# Side-chain edits at the interface of a minibinder and a Dabb family protein

The target is a Dabb family protein from a Candidatus Manganitrophaceae bacterium.

Target sequence: MLKHIVIWQLKEAVEDRSYSENAHVLRETLESLVGKIPGLLKIEVGFDENAKDPDVVLYSELESWEALSVYKEHPDHQAVIPLVKTLCTARRVVDYEV

Starting minibinder sequence: QRPFYLYRTPEGRIQAVIPFRASARTSRRRIRRILRRYILRALRRAARRNGGKEDADFLVAPEYRDDAIAAARSAGLDAVRNPNGTITITRRR

Co-folded model of the target and the binder:
């Protein structure tokens, strides 16, 4: 099993919306991928709702390194990328096998 | 939760996110009716930020892509599925 963990910083005041509202849009969009992509076992988007300008984490579990490659190139994942680029910056990624 | 959210992408395009998800028992006709309403409202809102042009890239749940295209076309709009899975919807003038 592979853990794929991504952290972003949210951009300030995108479309005059709060960090919280934009974080929720991002969560809804990314979590909609569950059950749509072969080998994607879990996807969870989290953020500190008490923070003024929280970072956002995507925590995901994949079957294998091959499943990660499938996920990265999958059309449903590709469709979300423009939204991520609009809302987020400072992307950090950690991938490790357990 | 809002019917849609509008964003301007770094490339200057208007993106409309429709987070709507129906229960498994909701008919395809009802899904298309809801999507049609939200698409039309999103385009009108987008035009206010886009020089009067009803032109936006739509992101919907993957299972509703075909429904969103059909809903847009039933309203007389052009709808094109992009290679990345988003849908560009425009009103031609």
């Amino acid at each position: 099993m592979l853990k794929h963990i991504v952290i972003w910083q949210l951009k300030e005041a995108v479309e005059d919306r709060s960090y919280s509202e934009n974080a929720h849009v991002l969560r809804e969009t990314l979590e909609s991928l569950v059950g749509k992509i072969p080998g994607l076992l879990k996807i969870e988007v989290g953020f500190d709702e008490n923070a003024k300008d929280p970072d956002v984490v995507l925590y995901s579990e994949l079957e294998s390194w091959e499943a990660l490659s499938v996920y990265k190139e999958h059309p449903d994942h590709q469709a979300v990328i423009p939204l991520v680029k609009t809302l987020c910056t400072a992307r950090r990624v950690v991938d490790y096998e357990v | 939760q809002r019917p849609f959210y509008l964003y301007r992408t770094p490339e200057g395009r208007i993106q409309a996110v429709i987070p709507f998800r129906a229960s498994a028992r909701t008919s395809r006709r009802r899904i298309r009716r809801i999507l049609r309403r939200y698409i039309l409202r999103a385009l009108r809102r987008a035009a206010r930020r886009n020089g009067g042009k009803e032109d936006a890239d739509f992101l919907v749940a993957p299972e509703y892509r075909d429904d969103a295209i059909a809903a847009a076309r039933s309203a007389g709009l052009d709808a094109v599925r992009n290679p990345n899975g988003t849908i560009t919807i425009t009103r031609r003038r």

All structures and outcomes described here are computed predictions, and none is an experimental measurement.

## The first strand

There is reason to expect that the binder edit Y5K makes binding much weaker than in the parent, meaning the best design so far, here the starting sequence. In the parent, Y5 lies on the first strand against target R17, E21 and V25. The lysine variant cannot be placed reliably on the target, which suggests that a flexible, charged chain is a poor substitute for the broad ring.

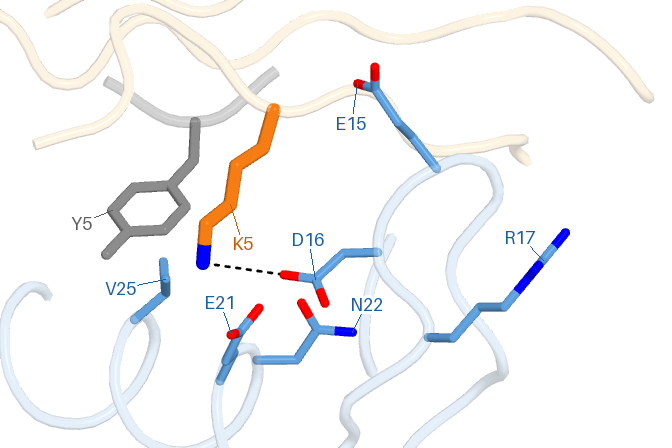
Y5K is shown near target R17, E21 and V25, with the old side chain gray, the new one orange and target residues blue. Only one of the repeated predictions is pictured each time, with dashes for its possible hydrogen bonds; the text follows the consensus of the predictions, so the two can differ.

Y7F is predicted to render the binder far less potent at binding the target. Binder Y7 nestles among target V14, E15, V25, L83, T86 and L87 and forms a hydrogen bond with target N22. Phenylalanine lacks only the hydroxyl, yet gives no dependable binding arrangement, so that polar tip probably matters.

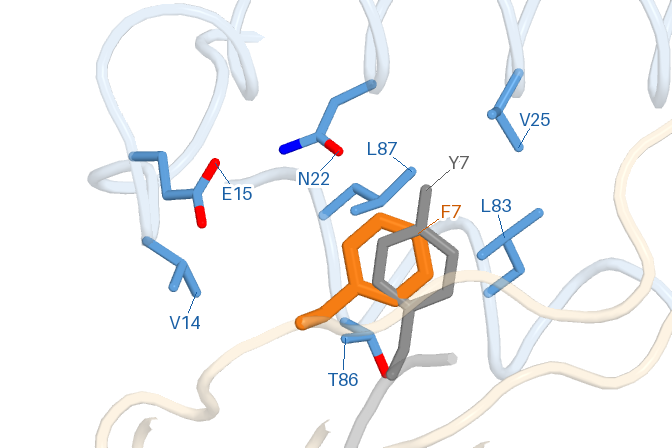
Y7F is shown among target V14, E15, N22, V25, L83, T86 and L87.

Here Y7F/F20L sharply lowers modelled binding. Binder F20 is a loop residue with no sustained target contact, and the variant's placement is uncertain. Since Y7F alone fares similarly, leucine at position 20 evidently offers no rescue.

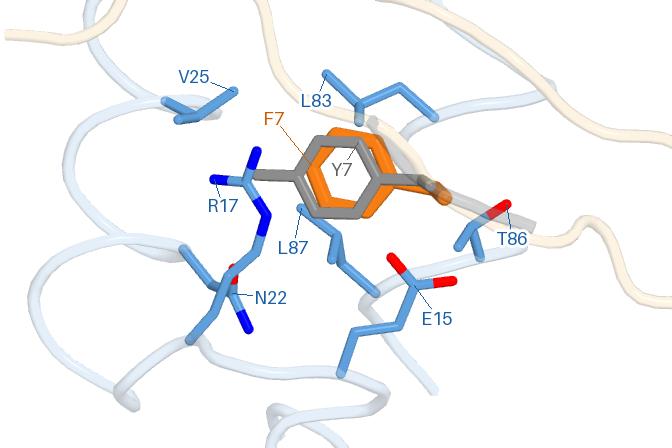
The Y7F edit of Y7F/F20L is shown near target N22, V25, L83 and L87.

With R2Y/Y7D in place, the binder appears in the prediction to fall far short of the parent. Binder R2, in a loop, forms a salt bridge with target E21 while lying near the like-charged target R17. The edits remove both that charge and the ring at position 7, and no reliable complex emerges. Aspartate probably suits the largely nonpolar pocket badly, but the two effects cannot be separated.

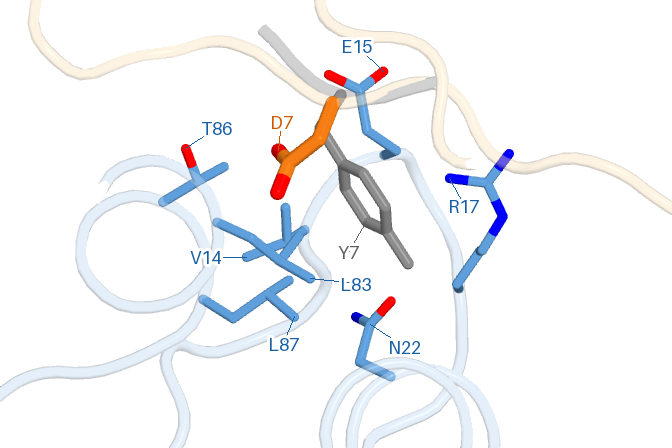
Y7D is shown near target E15, N22, L83 and L87, with the variant laid onto the parent's pose.

According to the prediction, Y7W makes the binder worse at holding the target. The variant's position is too uncertain to say which of tyrosine's contacts survive, although the larger indole may fit the pocket poorly. The starting design remains the parent.

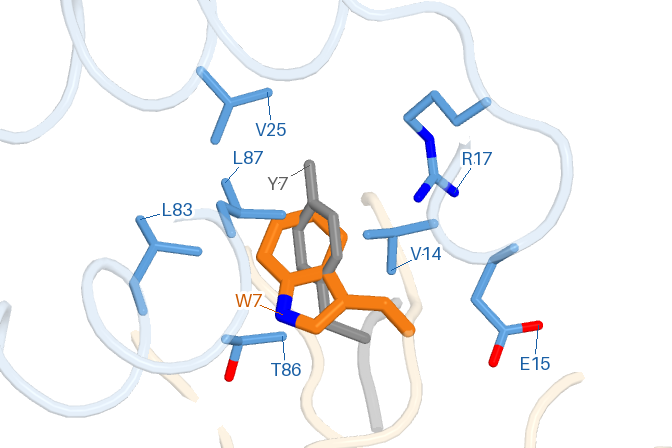
Y7W is shown among target V14, E15, V25, L83, T86 and L87.

## Around target V25

P19L, in a binder loop, strongly favors predicted binding. Proline makes no lasting target contact, whereas leucine rests against V25 and E28 on a target helix. Its longer nonpolar chain plausibly extends the patch that binder Y5 and Y7 form around target V25. This variant becomes the parent.

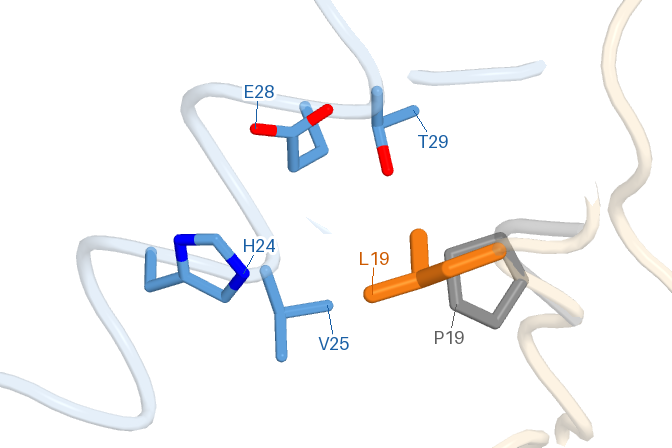
P19L is shown beside target H24, V25, E28 and T29.

On this new parent, Y7F is expected to make binding much weaker. Removing the hydroxyl that bonds to target N22 again leaves the complex poorly defined. The added packing from binder L19 apparently cannot compensate, and tyrosine stays.

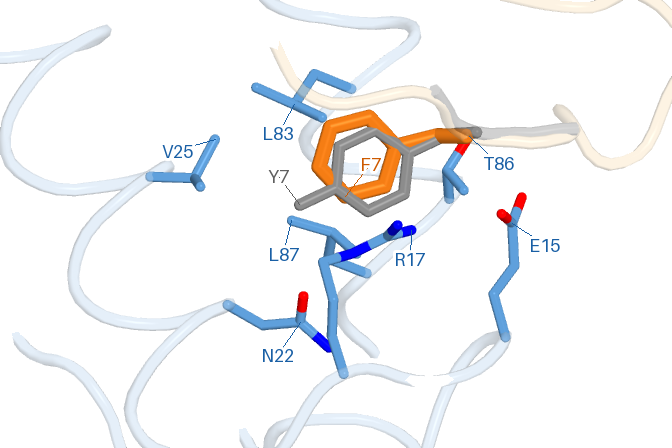
Y7F is shown with target E15, R17, N22, V25, L83, T86 and L87.

## The second helix

P62Q renders the binder less potent at binding the target in the prediction. Binder P62, in the second helix, touches target K36 and D76. Glutamine keeps only the D76 contact, and neighboring binder E63 also stops packing against target K36. The longer side chain may disturb the local fit.

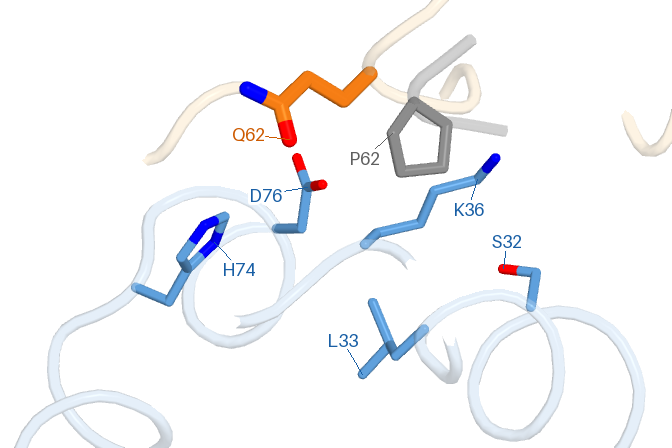
P62Q is shown near target S32, L33, K36, H74 and D76.

Here P62S keeps computed binding roughly steady. Serine gives up proline's packing against target K36 and D76 but makes a hydrogen bond to D76, which may offset the loss. Because both replacements lose the K36 contact, that loss alone does not explain glutamine's result. The parent retains proline.

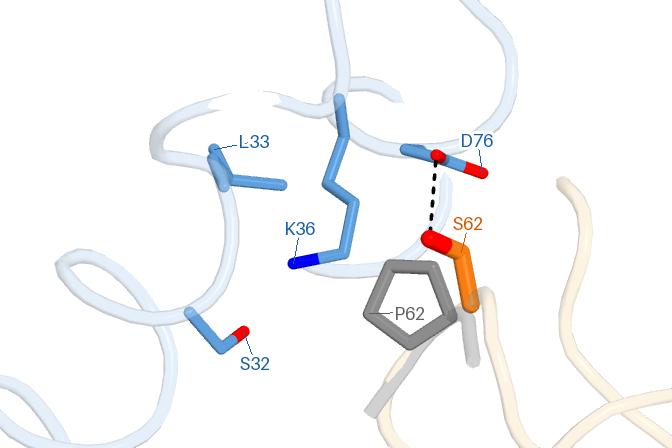
P62S is shown near target S32, L33, K36 and D76.

With E63D/V80R in place, the binder is predicted to outbind the parent. The shorter D63 preserves the salt bridge to target K36 without glutamate's packing, while binder position 80, on the fourth strand, has no consistent target contact before or after. These contacts do not explain the gain, and neither edit can be credited alone. Both are carried forward.

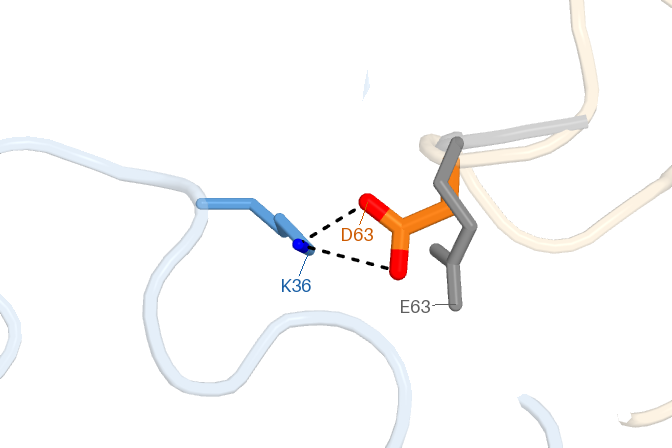
The E63D edit of E63D/V80R is shown with target K36.

## Strands and loops facing the target helices

According to the prediction, L59V makes the binder worse at holding the target. From the third strand, binder L59 reaches target T29, A79 and L83, whereas valine only grazes T29 and A79. Binder Q1 also loses its hydrogen bond and packing with target H24. Valine seems too short to fill the space, and leucine is kept.

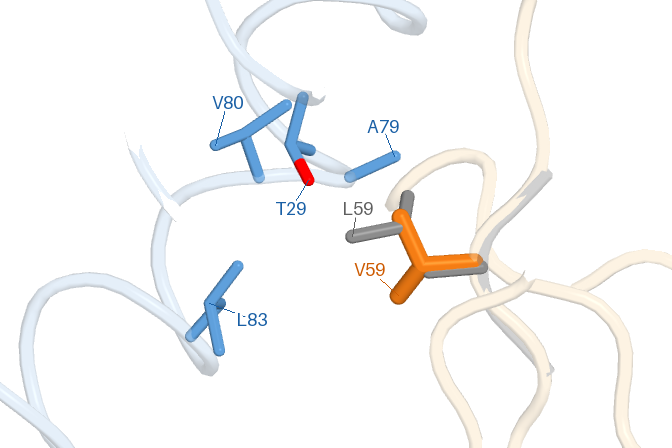
L59V is shown facing target T29, A79, V80 and L83.

Y7L/Q15F, within the binding region, strongly disfavors modelled binding. In the parent, Y7 fills its pocket and bonds to target N22, while Q15 on the second strand leans on target L83. The variant has no trustworthy placement. Losing tyrosine's ring and hydroxyl is the likely cause, given the earlier variants, but the effect of Q15F is unresolved.

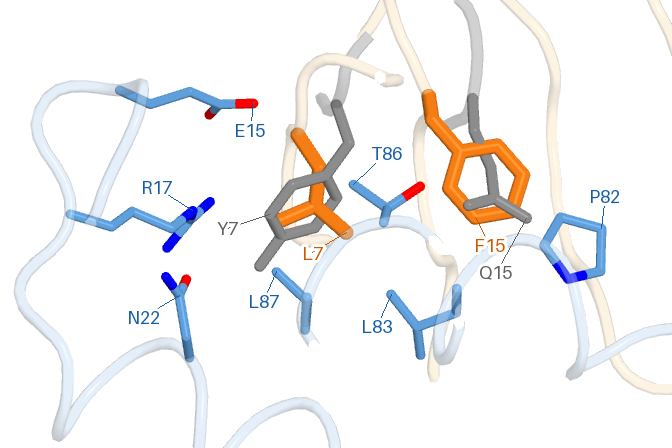
Y7L/Q15F is shown with target N22, P82, L83, T86 and L87.

There is reason to expect that P10A/N84D makes binding much weaker. Both edits lie in binder loops: P10 sits against target K85 and T86, and N84 touches target Q78 and shares a backbone hydrogen bond with target A79. The new complex is too uncertain to assign contacts. Alanine may loosen one loop, or the added charge may unsettle the other.

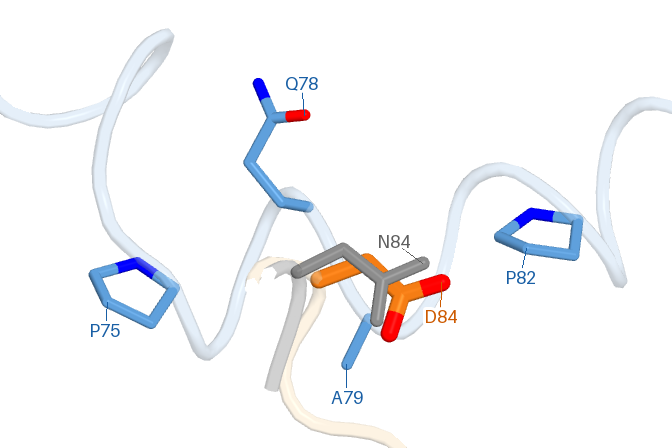
N84D is shown near target P75, Q78, A79 and P82, with the variant superimposed on the parent's pose.

R21A is predicted to leave the binder about as potent as before. Binder R21 donates a hydrogen bond from its loop to the backbone of target E28, while alanine makes no persistent contact. That bond appears to contribute little, perhaps because water can replace it. The edit is not carried forward.

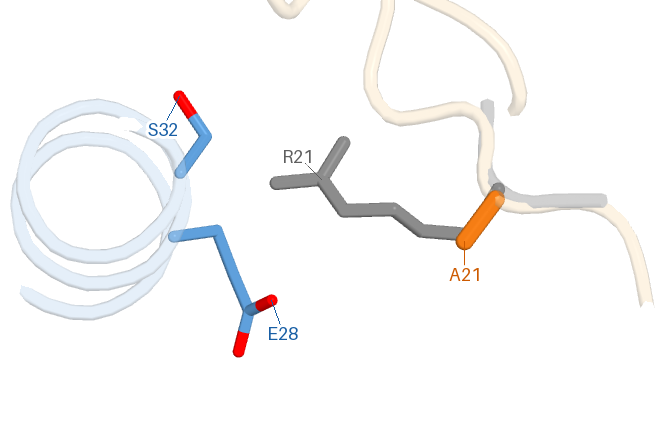
R21A is shown beside target E28 and S32.

Here Q15L raises predicted binding. Glutamine contacts target L83, and leucine covers both L83 and the adjacent P82. A nonpolar side chain is probably a better partner than an amide for this hydrophobic stretch of helix. The variant becomes the parent.

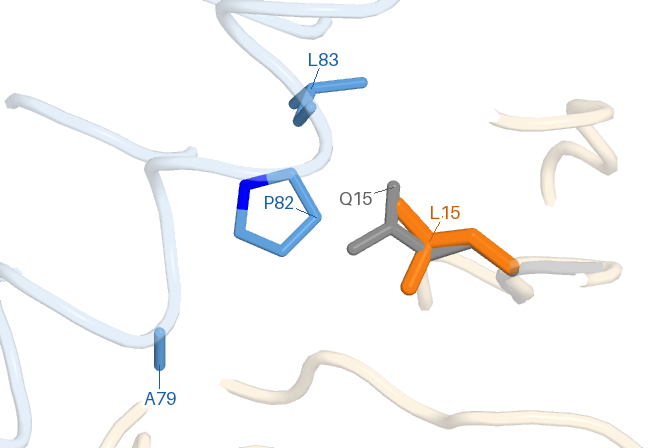
Q15L is shown facing target A79, P82 and L83.

With Y7W in place, the modelled binder underperforms this parent by a wide margin. Tryptophan keeps the hydrogen bond to target N22 and the packing against target V25, L83, T86 and L87, but exchanges target V14 and E15 for R17. Binder R49 also comes close to the like-charged target R17. A bond to N22 therefore seems insufficient without tyrosine's shape, and the edit is dropped.

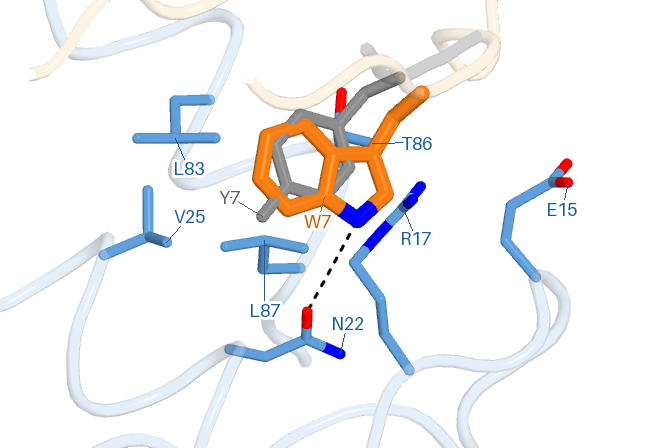
Y7W is shown among target E15, R17, N22, V25, L83, T86 and L87.

According to the prediction, the reversion L19P makes the binder worse at holding the target. Leucine's packing against target V25 and E28 shrinks to a glancing contact with E28. Binder Q1 gains a hydrogen bond to that same target residue, but it apparently does not make up for the lost nonpolar contact.

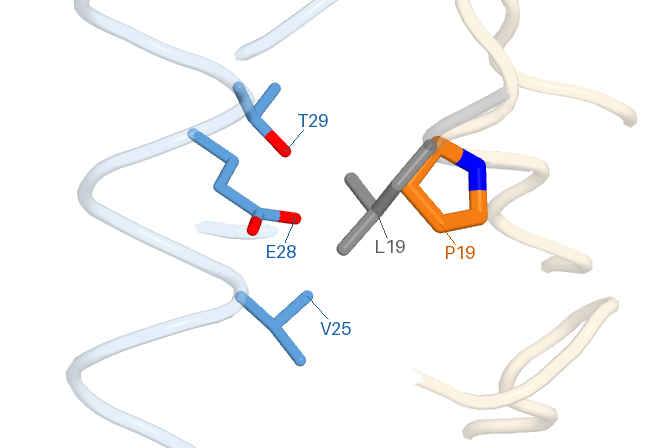
L19P is shown beside target V25, E28 and T29.

## The interface as a whole

The best design overall carries Q15L/P19L/E63D/V80R. It is predicted to bind far better than the starting design, and its interface is modelled with confidence.

Final sequence: QRPFYLYRTPEGRILAVILFRASARTSRRRIRRILRRYILRALRRAARRNGGKEDADFLVAPDYRDDAIAAARSAGLDARRNPNGTITITRRR

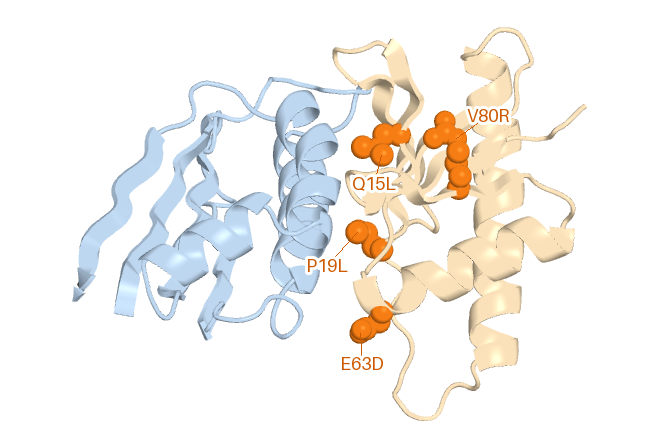
The final complex is shown with the target pale blue, the binder pale orange and the side chains changed by Q15L/P19L/E63D/V80R as orange spheres.

The predictions favor a binder anchored by its first strand. Position 7 calls for tyrosine, which combines a well-fitting ring with a hydrogen bond to target N22, and position 5 strongly prefers tyrosine to lysine. Alongside them, binder L6 and R8 make backbone hydrogen bonds with target R17 and E15, respectively.

Around this anchor, the predictions favor nonpolar side chains long enough to reach the target helices: leucine at binder position 19 against target V25 and E28, at 15 against target P82 and L83, and at 59 against target T29, A79 and L83. In the second helix, position 62 accepts a compact proline or serine, and an acidic residue at 63 pairs with target K36, although the evidence for aspartate comes only together with V80R. Binder R21 appears dispensable.

The predictions argue against replacing binder Y7, even with another aromatic residue, and against lysine at 5, proline at 19, valine at 59, glutamine at 62 and the combined loop edit P10A/N84D.